The target is the acyl carrier protein AcpA from Mycobacterium: MKEAINATIQRILRTDRGITANQVLVDDLGFDSLKLFQLITELEDEFDIAISFRDAQNIKTVGDVYTSVAVWFPETAKPAPLGKGTA

The starting binder is a nanobody (VHH): EVQLVESGGGVVQPGGSLRLSCAASGFTISDDDMYWYRQAAGIERELIARIDPGGFTYYVDSVKGRFTISRDNSENTMYLQMNSLRAEDTGLYYCAKIEILDEDGDFYFIWGQGTLVTVSS

Here is the predicted structure of the unmutated complex.
């Protein structure tokens, strides 16, 4: 999941630059509104999900992109650390 | 310690209503995106609703117009009002939040234990 998201980001930016969760899409990676729209559209198609306009407006970091996809696939999450709220 | 505890599940007839509660401890519920999931027998958990810190909501199409998510910040509790219930709404209902572990973007969910909703005539 993260690898596919990172590859999409790198393709849109035309870069081999490493992608980390803390990077800010606009300020660190140089996203503009067209690139952001392209990213959201490509992720919706790749994962067959819906990212609402409101969710898209709240995406600032690469980590926000990860969680916007991850909520559709809870089984792909890491196991919670011992003693955290597990089902 | 971060915990979520669901309650309010039960048996209801089709067309009926239930209100689920998700009591949070160890964090302030209005600081995070909060989610409701459900799991029918033999199926993976599915996202049904979300509320963000600003109070904006999202619903999947199968529940839109029938379910309403809300929260009471003074009680640190999230709710799911379920109306016009159908047999396909039967399942375990979970509230959840996501925790991001590190700069690599590894994450996990914090779940409650679930509350059972049975829609049966």
């Amino acid at each position: 999941m993260k690898e596919a998201i990172n590859a999409t980001i790198q393709r849109i930016l035309r870069t081999d630059r490493g992608i980390t969760a803390n990077q800010v899409l606009v300020d660190d990676l140089g996203f503009d509104s067209l690139k952001l729209f392209q990213l959201i559209t490509e992720l919706e198609d790749e994962f067959d999900i819906a990212i609402s306009f409101r969710d898209a407006q709240n995406i600032k970091t690469v980590g926000d992109v990860y969680t916007s996809v991850a909520v559709w696939f809870p089984e792909t999450a890491k196991p919670a650390p011992l003693g955290k709220g597990t089902a | 310690e971060v915990q979520l505890v669901e309650s309010g599940g039960g048996v209801v007839q089709p067309g009926g209503s239930l209100r689920l509660s998700c009591a949070a401890s160890g964090f302030t519920i209005s600081d995070d995106d909060m989610y409701w999931y459900r799991q029918a027998a033999g199926i993976e958990r599915e996202l049904i609703a979300r509320i963000d810190p600003g109070g904006f909501t999202y619903y999947v199409d199968s529940v839109k117009g029938r379910f309403t998510i809300s929260r009471d910040n003074s009680e640190n509790t999230m709710y799911l009002q379920m109306n016009s219930l159908r047999a396909e709404d039967t399942g375990l209902y979970y509230c959840a939040k996501i925790e991001i572990l590190d700069e690599d973007g590894d994450f996990y969910f914090i779940w409650g234990q679930g509350t059972l909703v049975t829609v049966s005539s």

The site combines a largely helical surface of AcpA, including R54, D55, T67, V71, W72 and P74, with its C-terminal tail from A77 onward. The nanobody's CDR2 meets target R54, D55 and W72, its CDR1 and framework cover target V71, W72 and P74, and its CDR3 runs along the tail. Residues are numbered sequentially along each chain, not by an antibody scheme.

All structures and binding changes described here are computed predictions, not measurements. Each trial is made on, and compared with, the best design so far, called the template.

## Trial 1: G54E+I100P

Q: What happens when the starting binder receives G54E in CDR2 and I100P in CDR3?

A: The pair is predicted to improve binding, and this design becomes the template. Binder G54 has no steady target contact, whereas E54 forms a salt bridge with target R54. Binder I100 rests on target T67, a contact that proline gives up. Elsewhere, binder L101 gains contact with target K78, and binder W111 leaves target A87. The new charge pair is a plausible source of the gain, and proline may also stiffen CDR3, but neither substitution is tested alone.

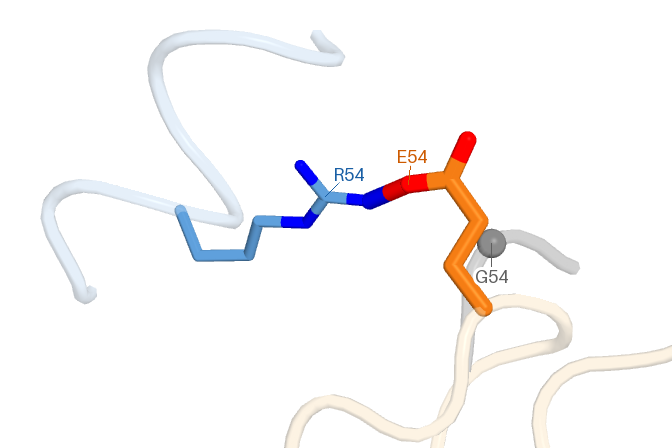
G54E beside target R54, with the old side chain in gray, the new one in orange and the target in blue. In every panel, a dashed line is a polar contact in that particular model; some don't hold up in repeat predictions, and the text doesn't count them.

## Trial 2: Y108T+F109V

Q: How does the template respond to Y108T+F109V, which replaces neighboring CDR3 rings with small, branched side chains?

A: The variant ranks worse and is set aside. Binder Y108 lies against A80, P81 and K84 of the target's tail. T108 keeps the A80 contact and hydrogen-bonds to the backbone of target K78 and A80, but no longer reaches P81 or K84. Binder F109 sits on target P74 and A77, which valine only grazes. New contacts from binder D52 to target R54 and binder F107 to target T76 apparently do not compensate. The loss of either ring could be responsible.

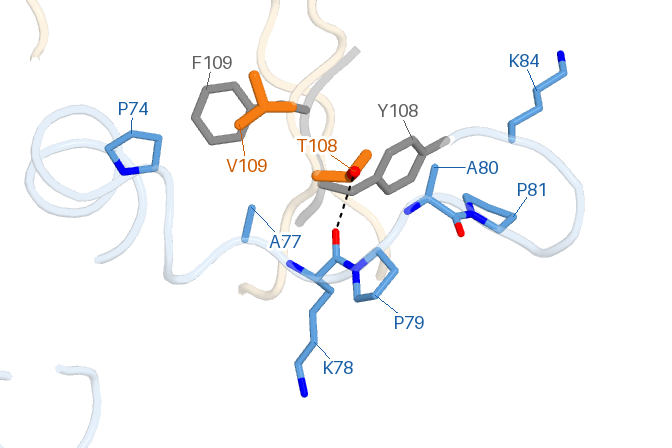
Y108T+F109V with target P74, A77 through P81, and K84.

## Trial 3: Y35E+Y108R

Q: What follows from exchanging tyrosines for charged residues, with Y35E in CDR1 and Y108R in CDR3?

A: Together they are predicted to destabilize the complex, so the template stands. Binder Y35 leans on target V71, while E35 hardly reaches it, and a carboxylate is generally a poor partner for valine. Binder R108 trades the tyrosine's tail contacts for a glancing touch on target K78. The backbone hydrogen bond between binder F107 and target K78 also disappears, as does the contact of binder L101 with target P81. Packing suffers at both sites, and this trial cannot apportion the cost.

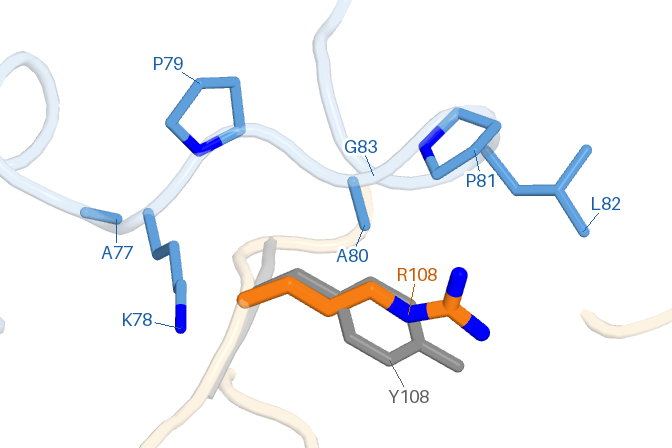
Y108R, one substitution of the pair, with target A77 through G83.

## Trial 4: Y108R

Q: What does Y108R do by itself?

A: It is predicted to be deleterious even with binder Y35 intact, and it is not kept. The arginine merely brushes target P79 and T86, in place of the tyrosine's contacts with A80, P81 and K84. Binder L101 also comes away from target K78 and P81. A flexible cation probably suits this proline- and lysine-containing tail less well than a flat ring does.

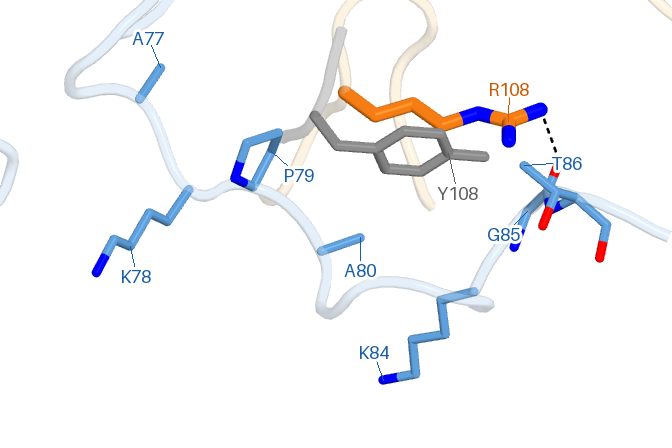
Y108R with target A77 through A80 and K84 through T86.

## Trial 5: Y108T

Q: How does Y108T fare when binder F109 is left in place?

A: This design also ranks worse than the template, which keeps its tyrosine. Binder T108 again touches target A80 and hydrogen-bonds to the backbone of K78 and A80, and binder D106 gains a salt bridge with target K78. The ring's contacts with target P81 and K84 are missing, however. The likely lesson is that broad coverage of the tail is worth more here than added polar bonds, whose partners must first shed water.

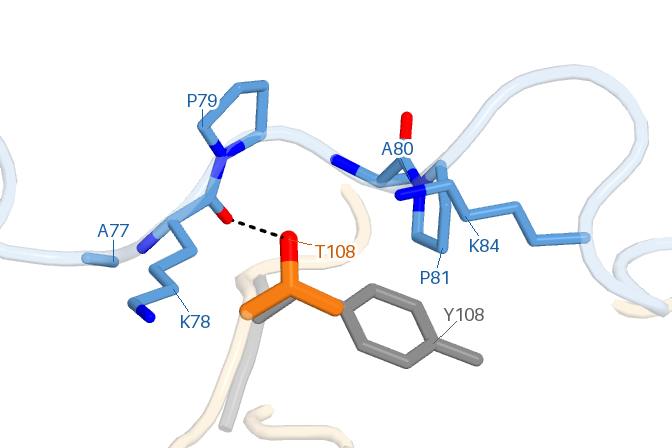
Y108T with target A77 through P81 and K84.

## Trial 6: I29L

Q: What is the effect of I29L, a swap between isomers in CDR1?

A: The substitution is predicted to be neutral and is not carried forward. Neither isoleucine nor leucine makes steady contact with the target from this position. A conservative change outside the interface presumably leaves the binding surface much as it is.

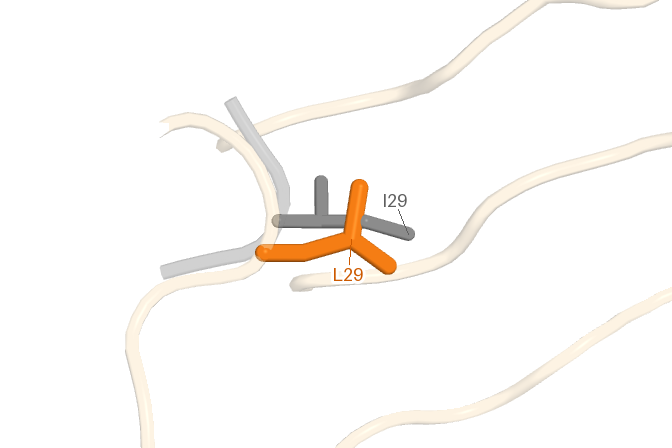
I29L, with no target residue near enough to be drawn.

## Trial 7: Y35W

Q: What comes of enlarging a CDR1 ring with Y35W?

A: The variant ranks about the same, and the template retains Y35. Tryptophan rests on target V71 just as tyrosine does, and its extra surface finds no new partner. Either aromatic side chain seems adequate to cover this small hydrophobic residue.

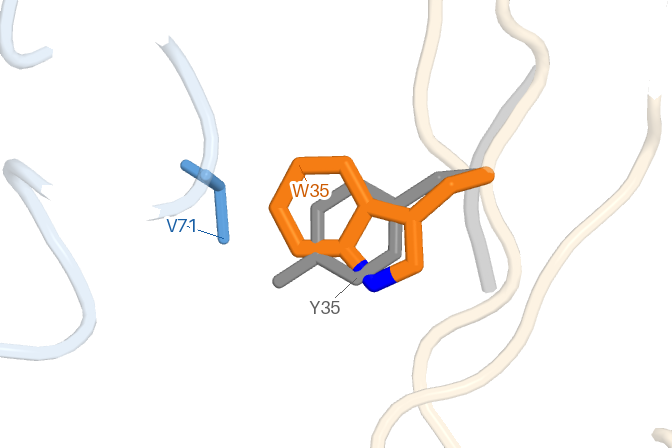
Y35W next to target V71.

## Trial 8: E103D

Q: How does shortening an acidic CDR3 side chain, through E103D, affect the design?

A: Predicted binding is essentially unchanged, so the template stays. Binder E103 only skims target A21 and N22, and D103 only skims A21. Neighboring binder D104 gains a salt bridge with target K2 without lifting the ranking, perhaps because an ion pair at the rim of the interface contributes little.

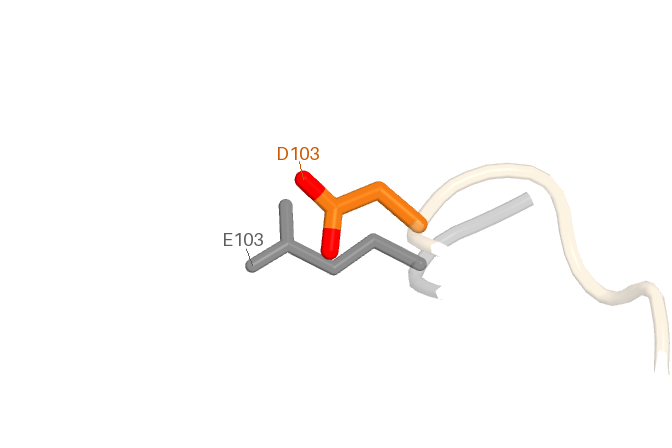
E103D, with no target residue within drawing distance.

## Trial 9: Y108K

Q: What happens when Y108K puts a lysine into CDR3?

A: It is predicted to impair binding and is dropped. Binder K108 has no steady target contact, so the tyrosine's hold on target A80, P81 and K84 goes unreplaced. Binder L101 loses target K78 and P81, as it does with arginine. Repulsion from the tail's lysines may contribute, but uncharged threonine ranks worse too. Loss of the ring's packing is the inference that fits all three replacements.

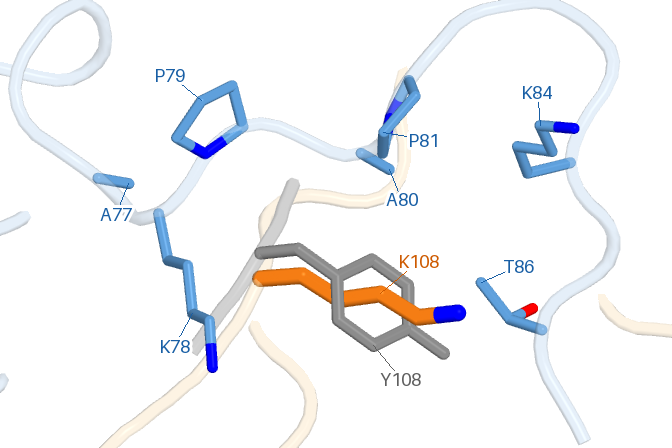
Y108K with target A77 through P81, K84 and T86.

## Trial 10: Y58F

Q: What does removing a hydroxyl group from CDR2 with Y58F do?

A: The predicted effect is neutral, and Y58 remains in the template. Both tyrosine and phenylalanine lie against target W72, and no other contact changes. This suggests that the ring provides the interaction and the hydroxyl adds little.

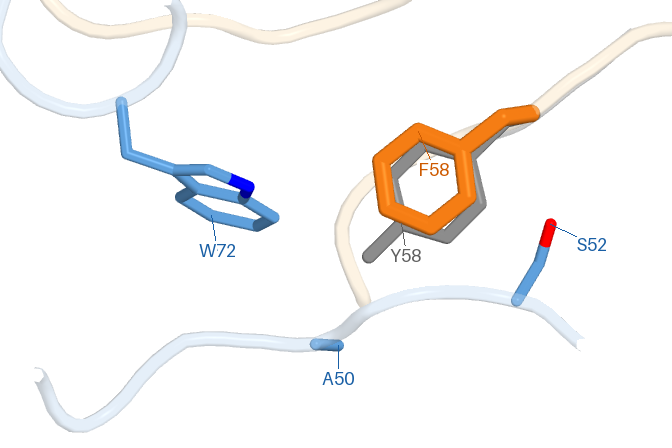
Y58F with target A50, S52 and W72.

## Trial 11: L101K

Q: How does the design fare with L101K, which makes a hydrophobic CDR3 position positively charged?

A: It ranks worse, and the leucine stays. Binder L101 nestles against K78 and P81 in the target's tail, whereas K101 contacts target G63 instead. Leucine suits a proline ring and the hydrocarbon stem of a lysine. A positive charge is probably less welcome beside target K78, and the new contact does not appear to make up for those lost.

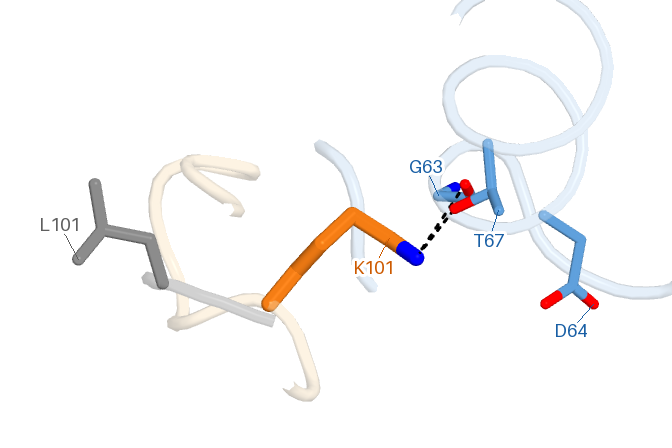
L101K with target G63, D64 and T67, the old binder laid onto the new pose.

## Trial 12: F107L+F109V

Q: What results from F107L+F109V, which turns both CDR3 phenylalanines into aliphatic residues?

A: The combination is predicted to be deleterious and is not adopted. In the template, binder F107 contacts target A70 and A77. L107 contacts target T67 and A70 and preserves the backbone hydrogen bond with K78. Binder V109 loses the phenylalanine's seat on target P74 and A77, making only faint contact with A77, K78 and A80. Salt bridges appear from binder R45 to target E75 and binder E99 to target K84, yet do not rescue the design. The thinner packing at binder position 109 is a plausible cause, though this pair alone cannot establish it.

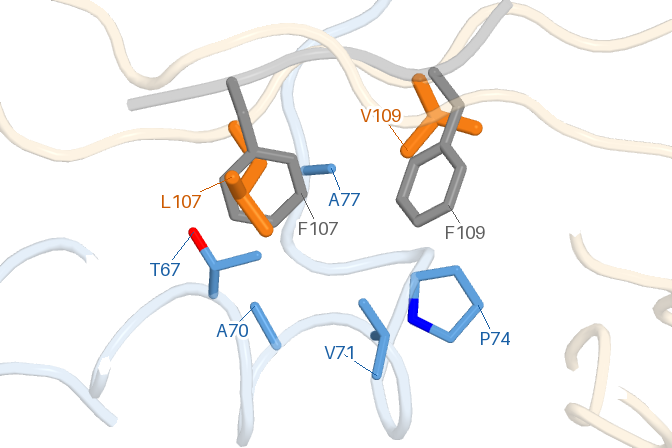
F107L+F109V with target T67, A70, V71, P74 and A77.

## Trial 13: F56L+F109I

Q: What is the outcome of combining F56L in CDR2 with F109I in CDR3?

A: The pair is predicted to destabilize the complex, leaving the template as it is. Both new side chains keep the old partners: binder L56 touches target R54, and binder I109 touches target P74 and A77. However, binder D52 and E54 both lose their salt bridges with target R54. The F56 ring may help position that arginine, and isoleucine may cover its patch less fully than phenylalanine, but the two effects cannot be separated here.

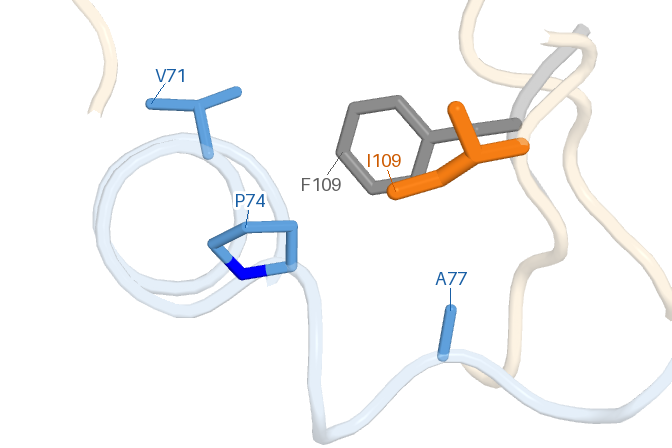
F109I, one substitution of the pair, with target V71, P74 and A77.

## Trial 14: F56Q

Q: What does the polar CDR2 substitution F56Q do on its own?

A: It ranks worse and is discarded. Glutamine still lies against target R54, and the only contact lost is between binder L47 and target W72, so the contacts do not clearly explain the result. One possibility, consistent with the leucine variant too, is that an aromatic face suits arginine's flat, charged group better than either replacement does.

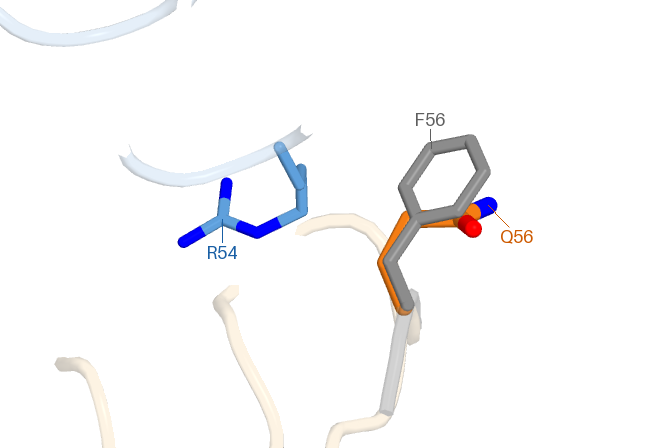
F56Q beside target R54.

## Trial 15: F107L

Q: What does F107L in CDR3 do when it is the only substitution?

A: It is predicted to be beneficial, and the variant becomes the template. The side chain moves from target A70 and A77 to Y66 and T67, while its backbone keeps the hydrogen bond with target K78. Branched leucine may fit this face of the helix better than a rigid ring.

This design differs from that of trial 12 only at binder position 109, so the setback there points to F109V. A useful substitution can be hidden by the one that accompanies it.

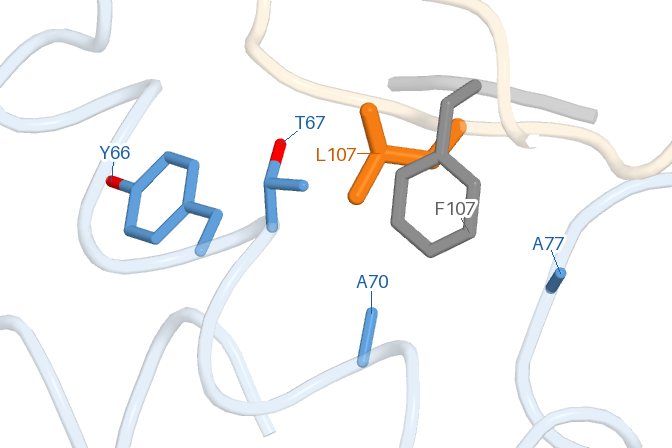
F107L with target Y66, T67, A70 and A77.

## Trial 16: Y35I+F109S

Q: How does the template, now carrying L107, respond to Y35I in CDR1 plus F109S in CDR3?

A: The variant ranks far worse and is rejected. Binder I35 maintains the contact with target V71. Binder S109 gives up target P74 and A77, and its backbone instead hydrogen-bonds to that of target K78 and A80. Other CDR3 contacts shift too: binder I98 leaves target T67 and binder L101 leaves target K78, which gains a salt bridge with binder D106. Removing a hydrophobic anchor at position 109 may rearrange how the loop meets the tail, although Y35I could share the blame.

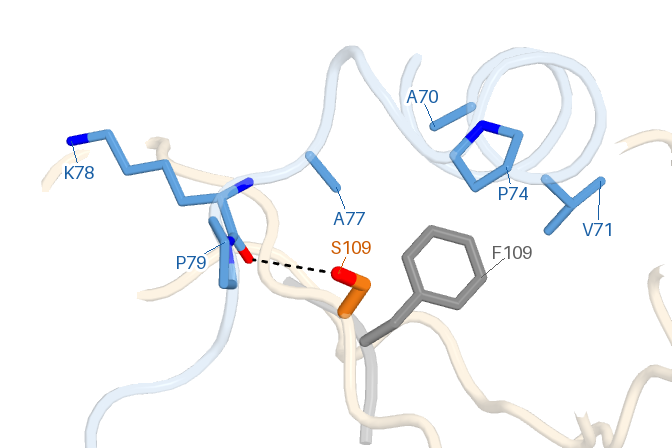
F109S, one substitution of the pair, with target A70, V71, P74 and A77 through P79.

## The resulting design

The best design is that of trial 15, carrying G54E+I100P+F107L: EVQLVESGGGVVQPGGSLRLSCAASGFTISDDDMYWYRQAAGIERELIARIDPEGFTYYVDSVKGRFTISRDNSENTMYLQMNSLRAEDTGLYYCAKIEPLDEDGDLYFIWGQGTLVTVSS

It ranks far better than the starting nanobody, and its interface is predicted with moderate confidence.

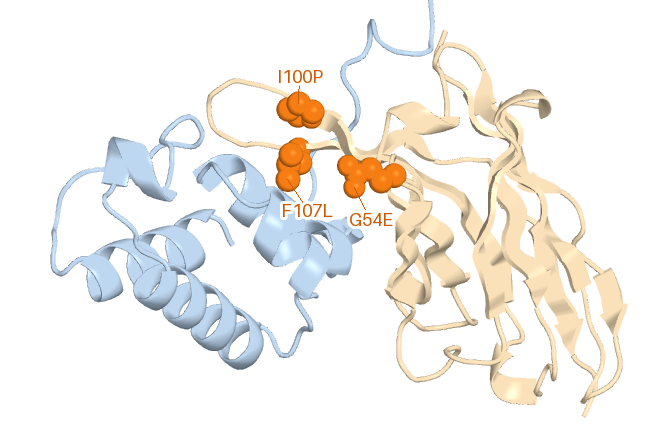
The whole final complex, with the target in pale blue, the binder in pale orange and the side chains that differ from the start as orange spheres.

## What this target wants from a binder

Along the target's tail, the predictions favor broad nonpolar contact: binder Y108 on target A80, P81 and K84, binder L101 on target K78 and P81, and binder F109 on target P74 and A77. The case for F109 rests on paired substitutions and is clearest against valine. At binder position 107, leucine is preferred to phenylalanine, meeting target Y66 and T67 while its backbone bonds to K78.

Around target R54, the favored arrangement is an aromatic ring at binder position 56 with the acidic binder residues D52 and E54 nearby, although the benefit of E54 is seen only together with P100. Binder R50 pairs with target D55 but is never varied. Target V71 and W72 accept either of the rings tried at binder positions 35 and 58, respectively, and conservative changes at binder positions 29 and 103 make little predicted difference.

The predictions disfavor positive charge at binder positions 101 and 108, and smaller or polar replacements for the rings at 56, 108 and 109. New hydrogen bonds and salt bridges repeatedly fail to offset lost packing, so the favored designs preserve that packing first.